Our target is the 60S ribosomal protein L22 from Archaea, possibly just one domain of it, and our binder is a minibinder of 85 residues.

Target sequence: MSENDTKELTIEVKDLSIEKEQHVDDLLRFLEEQLPQIEISRSGNEIGVVMPQQMSIRAIKLRIKKFLHRKNLTDKFRPISYKTANNQGYMIKEKRTLELTYY
Starting binder sequence: SLRAEAQAVFDVLADLKARAFRVDHPAYEPVRALVREALHLGKGPEDEQRRRVAALTRQAAEYERIIERAEREYRRRTGRDPAPQ

Backbone model:
Amino acid sequence: MSENDTKELTIEVKDLSIEKEQHVDDLLRFLEEQLPQIEISRSGNEIGVVMPQQMSIRAIKLRIKKFLHRKNLTDKFRPISYKTANNQGYMIKEKRTLELTYY
Amino acid sequence: SLRAEAQAVFDVLADLKARAFRVDHPAYEPVRALVREALHLGKGPEDEQRRRVAALTRQAAEYERIIERAEREYRRRTGRDPAPQ
């Protein structure tokens, strides 16, 4: 056991929390239910995830998609890959920003 | 090996966490804390890590008995097995 077998990612949830704060709490519970292997916590509009190194970060994306489907939110939101100098993960972004033509 | 034993206890604790959740049992929170502890195994002196793995293994066995009893009660009360998510 000489090496760290964990990795981290962030889920940015600002758009989701603006829609309804309870959605973020529901998402935290859902991810913990679906992925008992992860450590998860919230700080403001970011959800931090610590997970086993061998677990694919795509598992998080798939569970976000499943959550949005179960909450009937797929018309409004989608997960987008997110990477900065210090973080990797996903942003749950409003589709209306990406699809609508202003009239 | 220590790594194999650490992986085994982590897998058991993760399973127990999911099982406790499915039957809505108070053991969920203490098992959740043990999963968190087990996730960070493998750093530090080997003697210390062996003691931590042994302690978690004993706790996992204790919670397994508790959760098995809770699952039997759930089946008796509802007539169904706890559904996985």

Please treat every structure and every outcome you hear about here as a computed prediction, likely but not verified by any measurement.

Trial 1 makes a single change, A6->R, in the binder's first helix. It would seem that A6->R leaves predicted affinity for the target higher, by a plain margin. Before the change, the model settles on no reliable placement for the starting design, so we can't say what A6 does. With the change, a placement appears: R6 forms a salt bridge with the target's D5, hydrogen-bonds to the backbone of the target's M1 and rests against that residue. A likely reason is charge, since arginine is positive and D5 is negative, while alanine offers neither charge nor reach. R6 goes into the template.

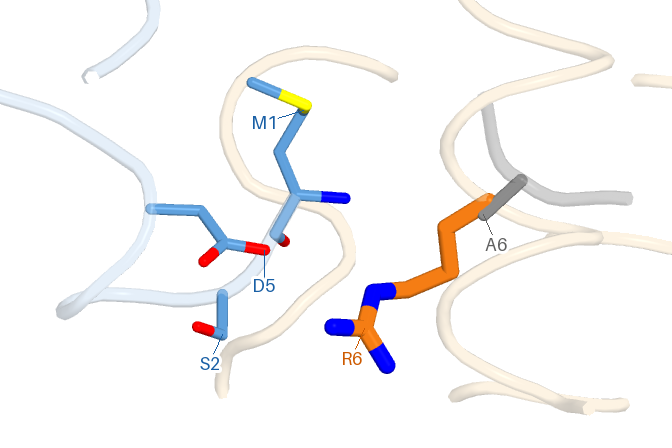
Close-up of A6->R, with the old side chain in gray, the new one in orange and the target's M1, S2 and D5 in blue. Dashes in these pictures mark polar contacts in a single prediction; only those that persist from model to model count as bonds in the text.

Trial 2 pairs two changes: F21->L, further along helix 1, and K43->S, in helix 2. Assuming the binder acquires both, the complex with the target is predicted to be far more stable. At position 21, phenylalanine lies against the target's E33, and the smaller leucine does the same. At position 43, lysine only grazes the target's M1, and serine has no lasting contact at all. So the contact list hardly moves, and it doesn't explain so large a gain. Nor can we say which change earns it, because they arrive together. Both enter the template.

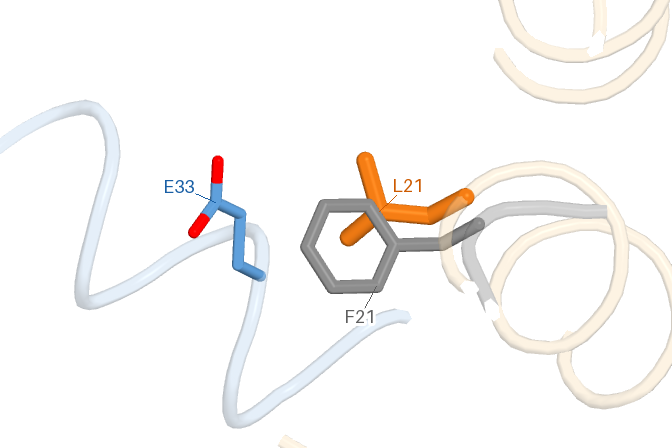
Close-up of F21->L, with the target's E33.

Trial 3 changes one helix 1 residue, K17->R. The mutation is K17->R, and the predicted binding call is strongly weakened relative to the template. In the template, K17 is busy: it makes a salt bridge with the target's E32, hydrogen-bonds to the backbone of P36, and lies against both residues. With arginine, the model no longer finds a placement it trusts, so there are no new contacts to compare. Arginine keeps the positive charge, so charge alone is probably not enough here; its larger head group may fit less well. The template keeps K17.

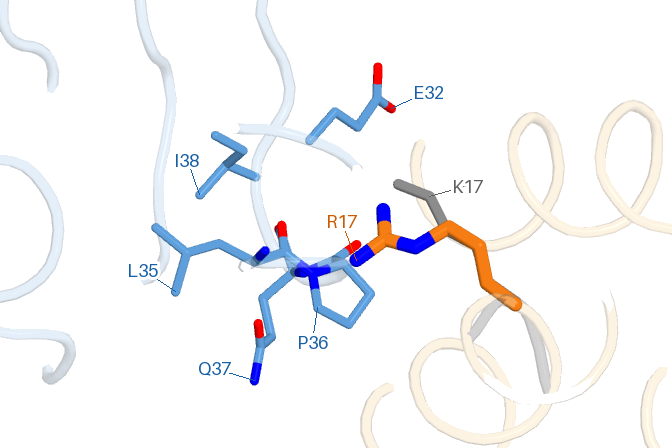
Close-up of K17->R, the variant laid onto the earlier design's pose, with the target's E32, L35, P36, Q37 and I38.

Trial 4 returns to position 21 in helix 1, with L21->H. Swapping in L21->H will, by prediction, leave the binder a far weaker binder of the target. Leucine lies against the target's E33, and histidine still does. The neighbor is the same, then, and the contacts don't account for the drop. What does differ is character: leucine is greasy and histidine is polar, so perhaps this spot prefers a side chain that avoids water. That's an inference, nothing firmer. L21 stays.

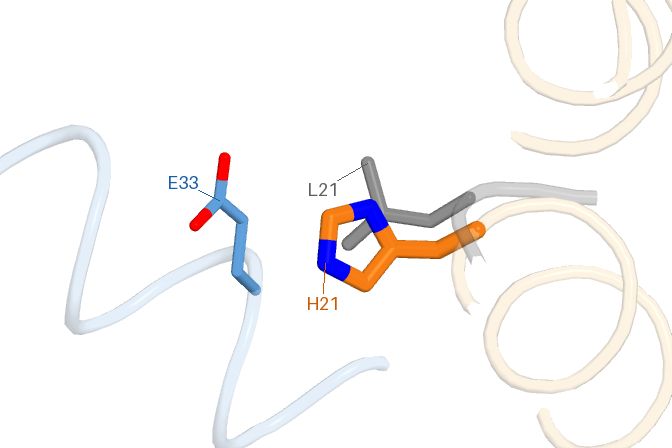
Close-up of L21->H, with the target's E33.

Trial 5 makes two changes on helix 1, A14->F and A18->F. Carrying both, the binder is predicted to form an interaction with the target that is far weaker than that of the template. In the template, A14 has a glancing contact with the target's P36 and Q37, and A18 sits snugly against P36. With two phenylalanines in place, the model gives no dependable placement. The plain suspicion is size: two large rings replace two of the smallest side chains, where helix and target already lie close. We can't tell whether one ring or both cause the trouble. The template keeps both alanines.

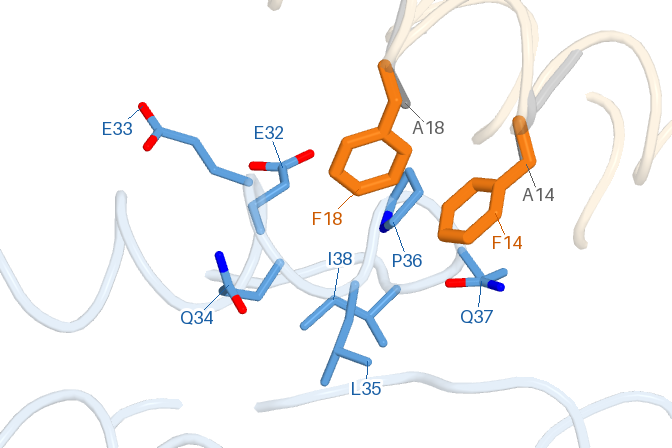
Close-up of A14->F and A18->F, the variant laid onto the earlier design's pose, with the target's E32 to I38.

Trial 6 combines A14->V with L21->F, both in helix 1. It would seem that this pair leaves predicted affinity for the target much lower. Valine at 14 turns a glancing touch on the target's P36 and Q37 into proper packing, and phenylalanine at 21 still lies against E33. Elsewhere, though, the binder's K17 loses its salt bridge with E32 and its packing there. Losing that charge pair is a reasonable explanation for the fall, but the trial doesn't show which change disturbs it. Neither is carried forward.

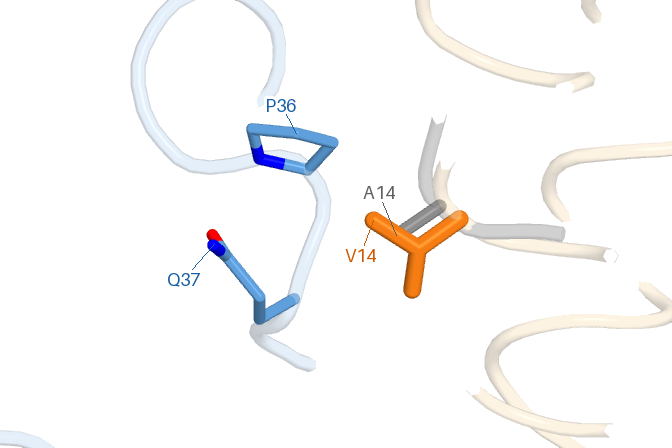
Close-up of A14->V, with the target's P36 and Q37.

Trial 7 changes L39->F, in helix 2, and Q85->M, in the loop that ends the chain. Assuming the binder acquires both, the complex with the target is predicted to be far less stable. L39 in the template packs among the target's T6, V50 and P52, while Q85 merely brushes Q34 and R70. With the two changes, the model has no trustworthy placement. Since L39 has much the fuller contact, the larger phenylalanine may be what doesn't fit, though the pairing leaves that unproven. The template keeps L39 and Q85.

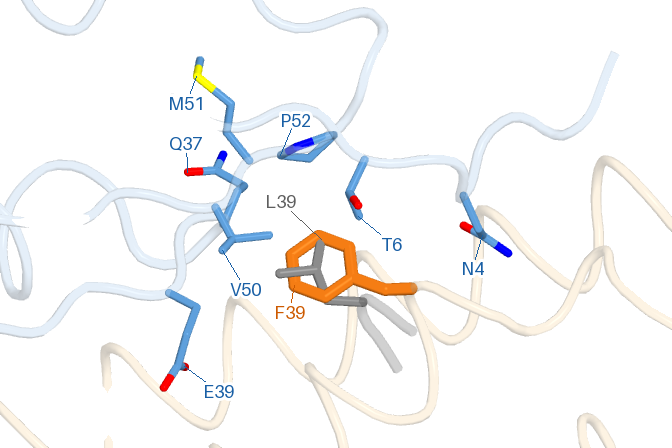
Close-up of L39->F, with the target's N4, T6, Q37, E39, V50, M51 and P52.

Trial 8 brings A14->V back, this time alongside G44->S, in the loop after helix 2. The mutations are A14->V and G44->S, and the predicted binding call is improved relative to the template, by a plain margin. Alanine at 14 just touches the target's P36 and Q37; valine packs against both. Position 44 has no lasting contact with the target, before or after. A little more greasy surface at 14 is the likely source of the gain, although serine's share isn't isolated. Set this beside trial 6, where the same valine comes with phenylalanine at 21: suspicion there now shifts toward the phenylalanine. Both V14 and S44 join the template.

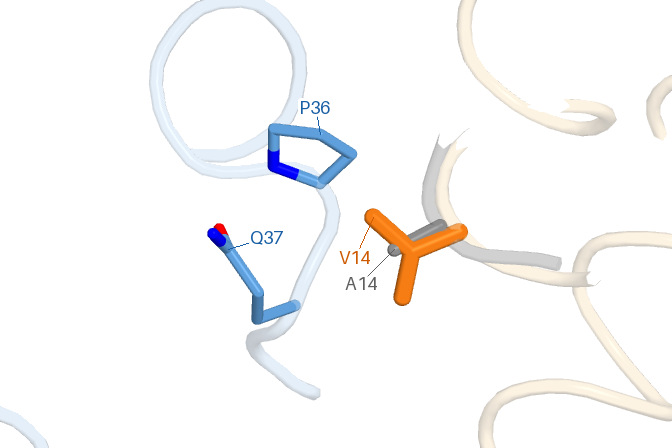
Close-up of A14->V, with the target's P36 and Q37.

Trial 9 changes F10->M, in helix 1. Swapping in F10->M will, by prediction, leave the binder a far weaker binder of the target. In the template, F10 packs against the target's Q37 and P52. With methionine, the model finds no convincing placement. Methionine is greasy too, so grease alone doesn't seem to satisfy this position; the flat aromatic ring may be what matters. F10 stays in the template.

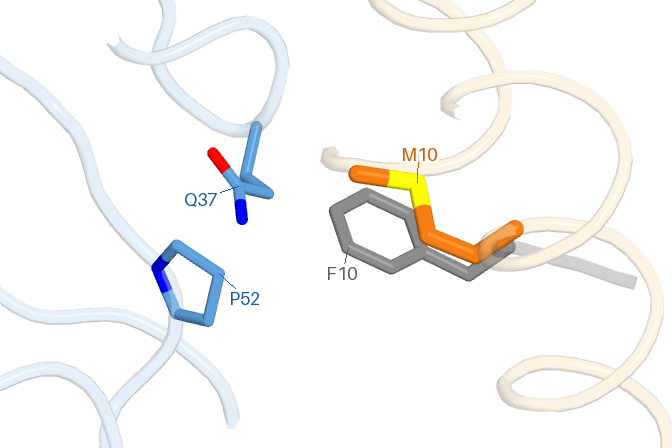
Close-up of F10->M, with the target's Q37 and P52.

Trial 10 changes S43->E, in helix 2, and Q85->R, in the terminal loop. Carrying both, the binder is predicted to form an interaction with the target that roughly matches that of the template. There is a new contact: R85 makes a salt bridge with the target's E33, where Q85 only brushes Q34. Meanwhile S43 gives up a slight touch on E3, and the glutamate replacing it has no steady partner. An added salt bridge, then, doesn't guarantee a predicted gain; perhaps a charge pair out in a loop adds little. With no clear improvement, the template keeps S43 and Q85.

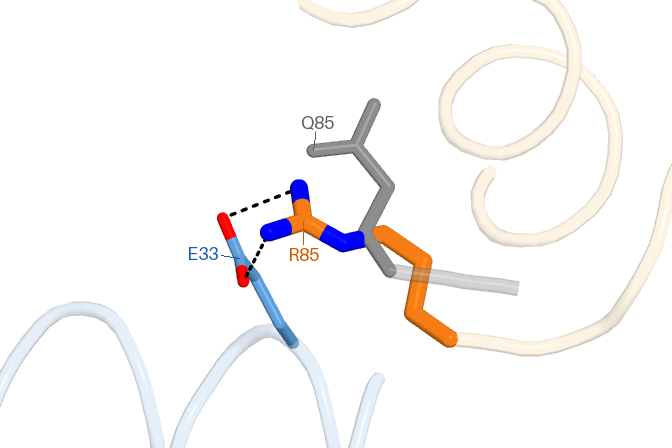
Close-up of Q85->R, with the target's E33.

Trial 11 goes to helix 2 with a single change, L39->M. It would seem that L39->M leaves predicted affinity for the target much lower. Leucine packs against the target's T6, V50 and P52. Methionine keeps T6 and V50, picks up I38, and lets go of P52. At the same time the binder's K17, over on helix 1, loses its packing and salt bridge with E32. Methionine is just as greasy but longer and more flexible, so shape probably counts here as well as grease. L39 remains.

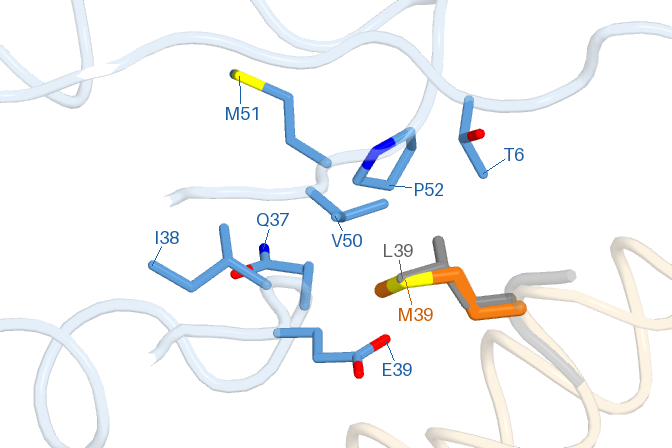
Close-up of L39->M, with the target's T6, Q37, I38, E39, V50, M51 and P52.

Trial 12 pairs R3->K, in helix 1, with G42->D, in helix 2. Assuming the binder acquires both, the complex with the target is predicted to be far less stable. R3 forms a salt bridge with the target's D5; lysine, though also positive, scarcely reaches it. G42 lightly touches D5, while the aspartate that replaces it hydrogen-bonds to S2 and packs there, yet sits close to D5 with the same negative charge. A lost attraction and an added repulsion both point downhill, but we can't divide the blame. The template keeps R3 and G42.

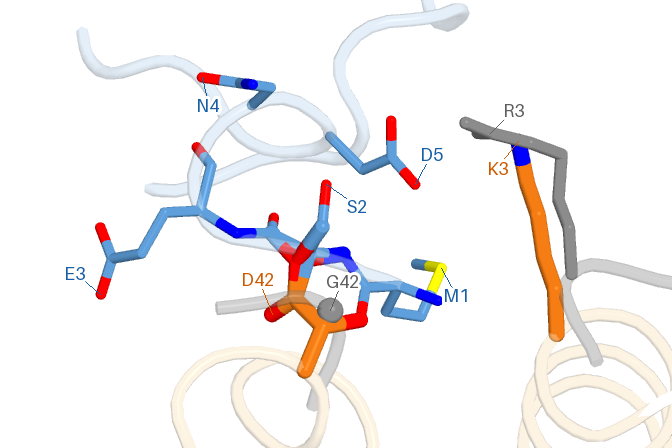
Close-up of G42->D and R3->K, with the target's M1, S2, E3, N4 and D5.

Trial 13 revisits position 17 in helix 1, with K17->V. The mutation is K17->V, and the predicted binding call is strongly weakened relative to the template. Valine still packs against the target's P36, but the salt bridge with E32 and the hydrogen bond to the backbone of P36 are gone. Nearby, the binder's F10 gains packing on M1, and Q7 loses its hydrogen bond to Q54. Valine has no charge to offer E32, which fits the drop. K17 stays.

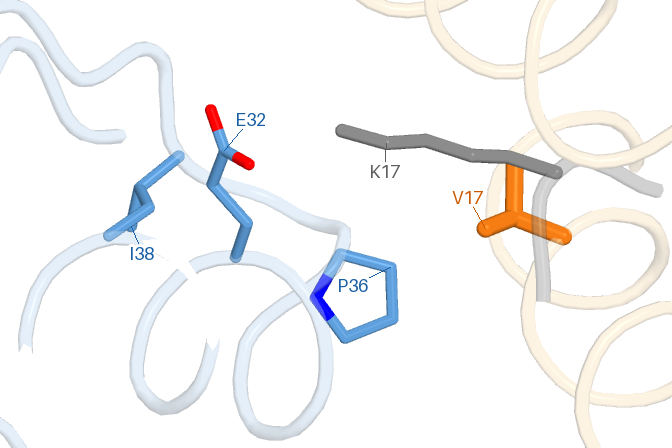
Close-up of K17->V, with the target's E32, P36 and I38.

Trial 14 changes F10->N, in helix 1. Swapping in F10->N will, by prediction, leave the binder a far weaker binder of the target. The template's phenylalanine packs against the target's Q37 and P52; with asparagine, the model offers no placement we can rely on. Asparagine is small and polar, so it supplies neither the ring nor the greasy surface. The template still carries F10.

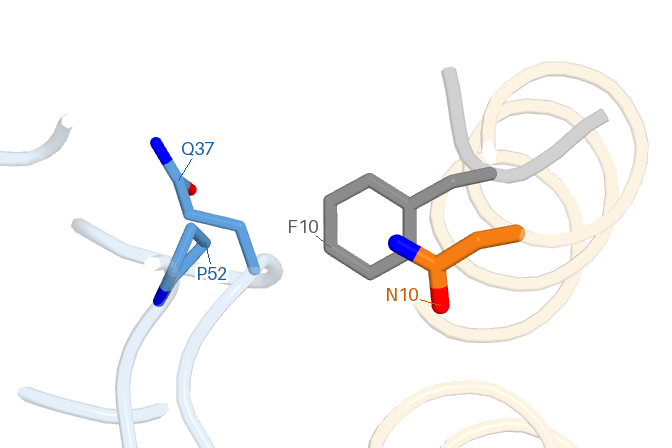
Close-up of F10->N, with the target's Q37 and P52.

Trial 15 joins L39->F with G42->V, both in helix 2. Carrying both, the binder is predicted to form an interaction with the target that is far weaker than that of the template. L39 packs on the target's T6, V50 and P52, and G42 lightly touches D5. After the changes, no placement is reliable. Both new side chains are bulkier than the old ones, so crowding is a fair guess, but the two effects can't be separated. L39 and G42 remain.

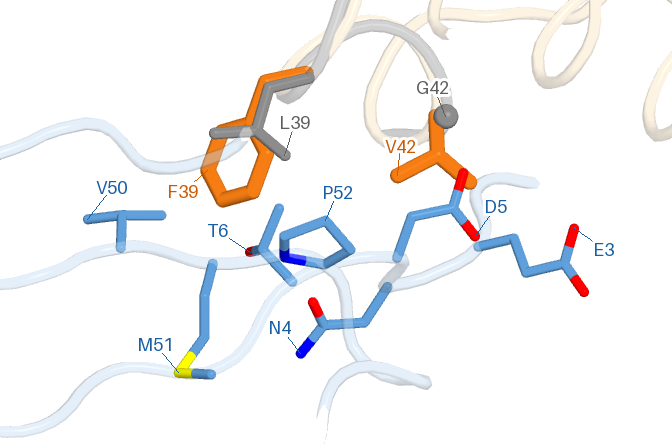
Close-up of L39->F and G42->V, the variant laid onto the earlier design's pose, with the target's E3, N4, D5, T6, V50, M51 and P52.

Trial 16 changes L21->K, in helix 1, and E46->W, in helix 3. It would seem that this pair leaves predicted affinity for the target much lower. Lysine at 21 still lies against the target's E33, but no salt bridge forms, despite the opposite charges. Position 46 has no steady contact with the target either way. Trading a greasy side chain for a charged one may be the cost, though tryptophan's part is unknown. Neither change is kept.

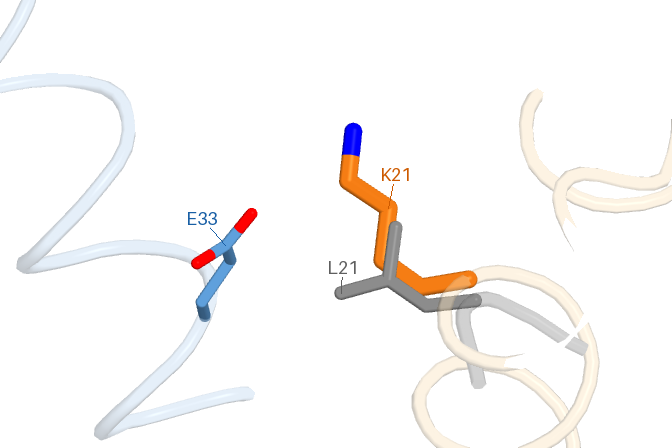
Close-up of L21->K, with the target's E33.

That leaves the template from trial 8 as the best design overall, predicted to bind far better than the starting one. It carries A6->R, A14->V, F21->L, K43->S and G44->S.

Final binder sequence: SLRAERQAVFDVLVDLKARALRVDHPAYEPVRALVREALHLGSSPEDEQRRRVAALTRQAAEYERIIERAEREYRRRTGRDPAPQ

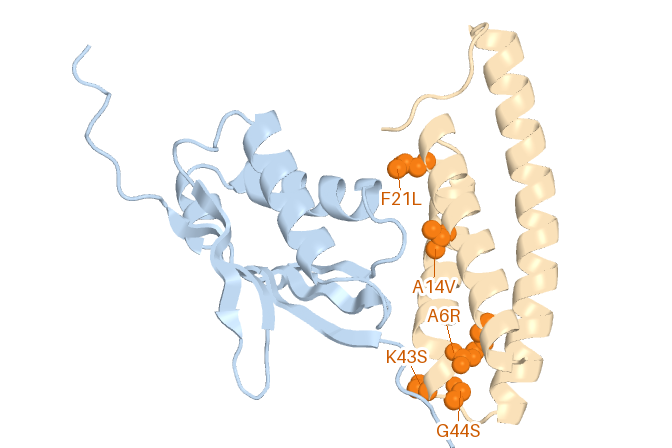
The whole final complex, with the target in pale blue, the binder in pale orange, and the side chains that differ from the start as orange spheres.

So what does this target want from a binder? The predictions favor positive charge facing its acidic residues. On helix 1, R3 and R6 both pair with D5, and K17 pairs with E32. Position 17 looks exacting: arginine and valine each fail there alone, so keep the lysine. On helix 2, R32 also pairs with E32, R36 packs on E39, and H40 hydrogen-bonds to E39, but none of these three is tested, and neither is Q7, which hydrogen-bonds to Q54.

Between the charges, the target wants well-fitted greasy contacts. Position 10 favors phenylalanine against Q37 and P52, since methionine and asparagine both fail. Position 39 favors leucine against T6, V50 and P52; methionine fails alone, and phenylalanine fails in two different pairings. Position 14 seems to suit valine, against P36 and Q37. Position 21 favors leucine beside E33: histidine fails alone, while phenylalanine and lysine fail in company.

As for what to avoid, be wary of large rings at 14 and 18, and of negative charge or bulk at 42, near D5, remembering that those warnings rest on paired changes. And don't count on an extra salt bridge from the terminal loop: at position 85, it brings no clear predicted gain.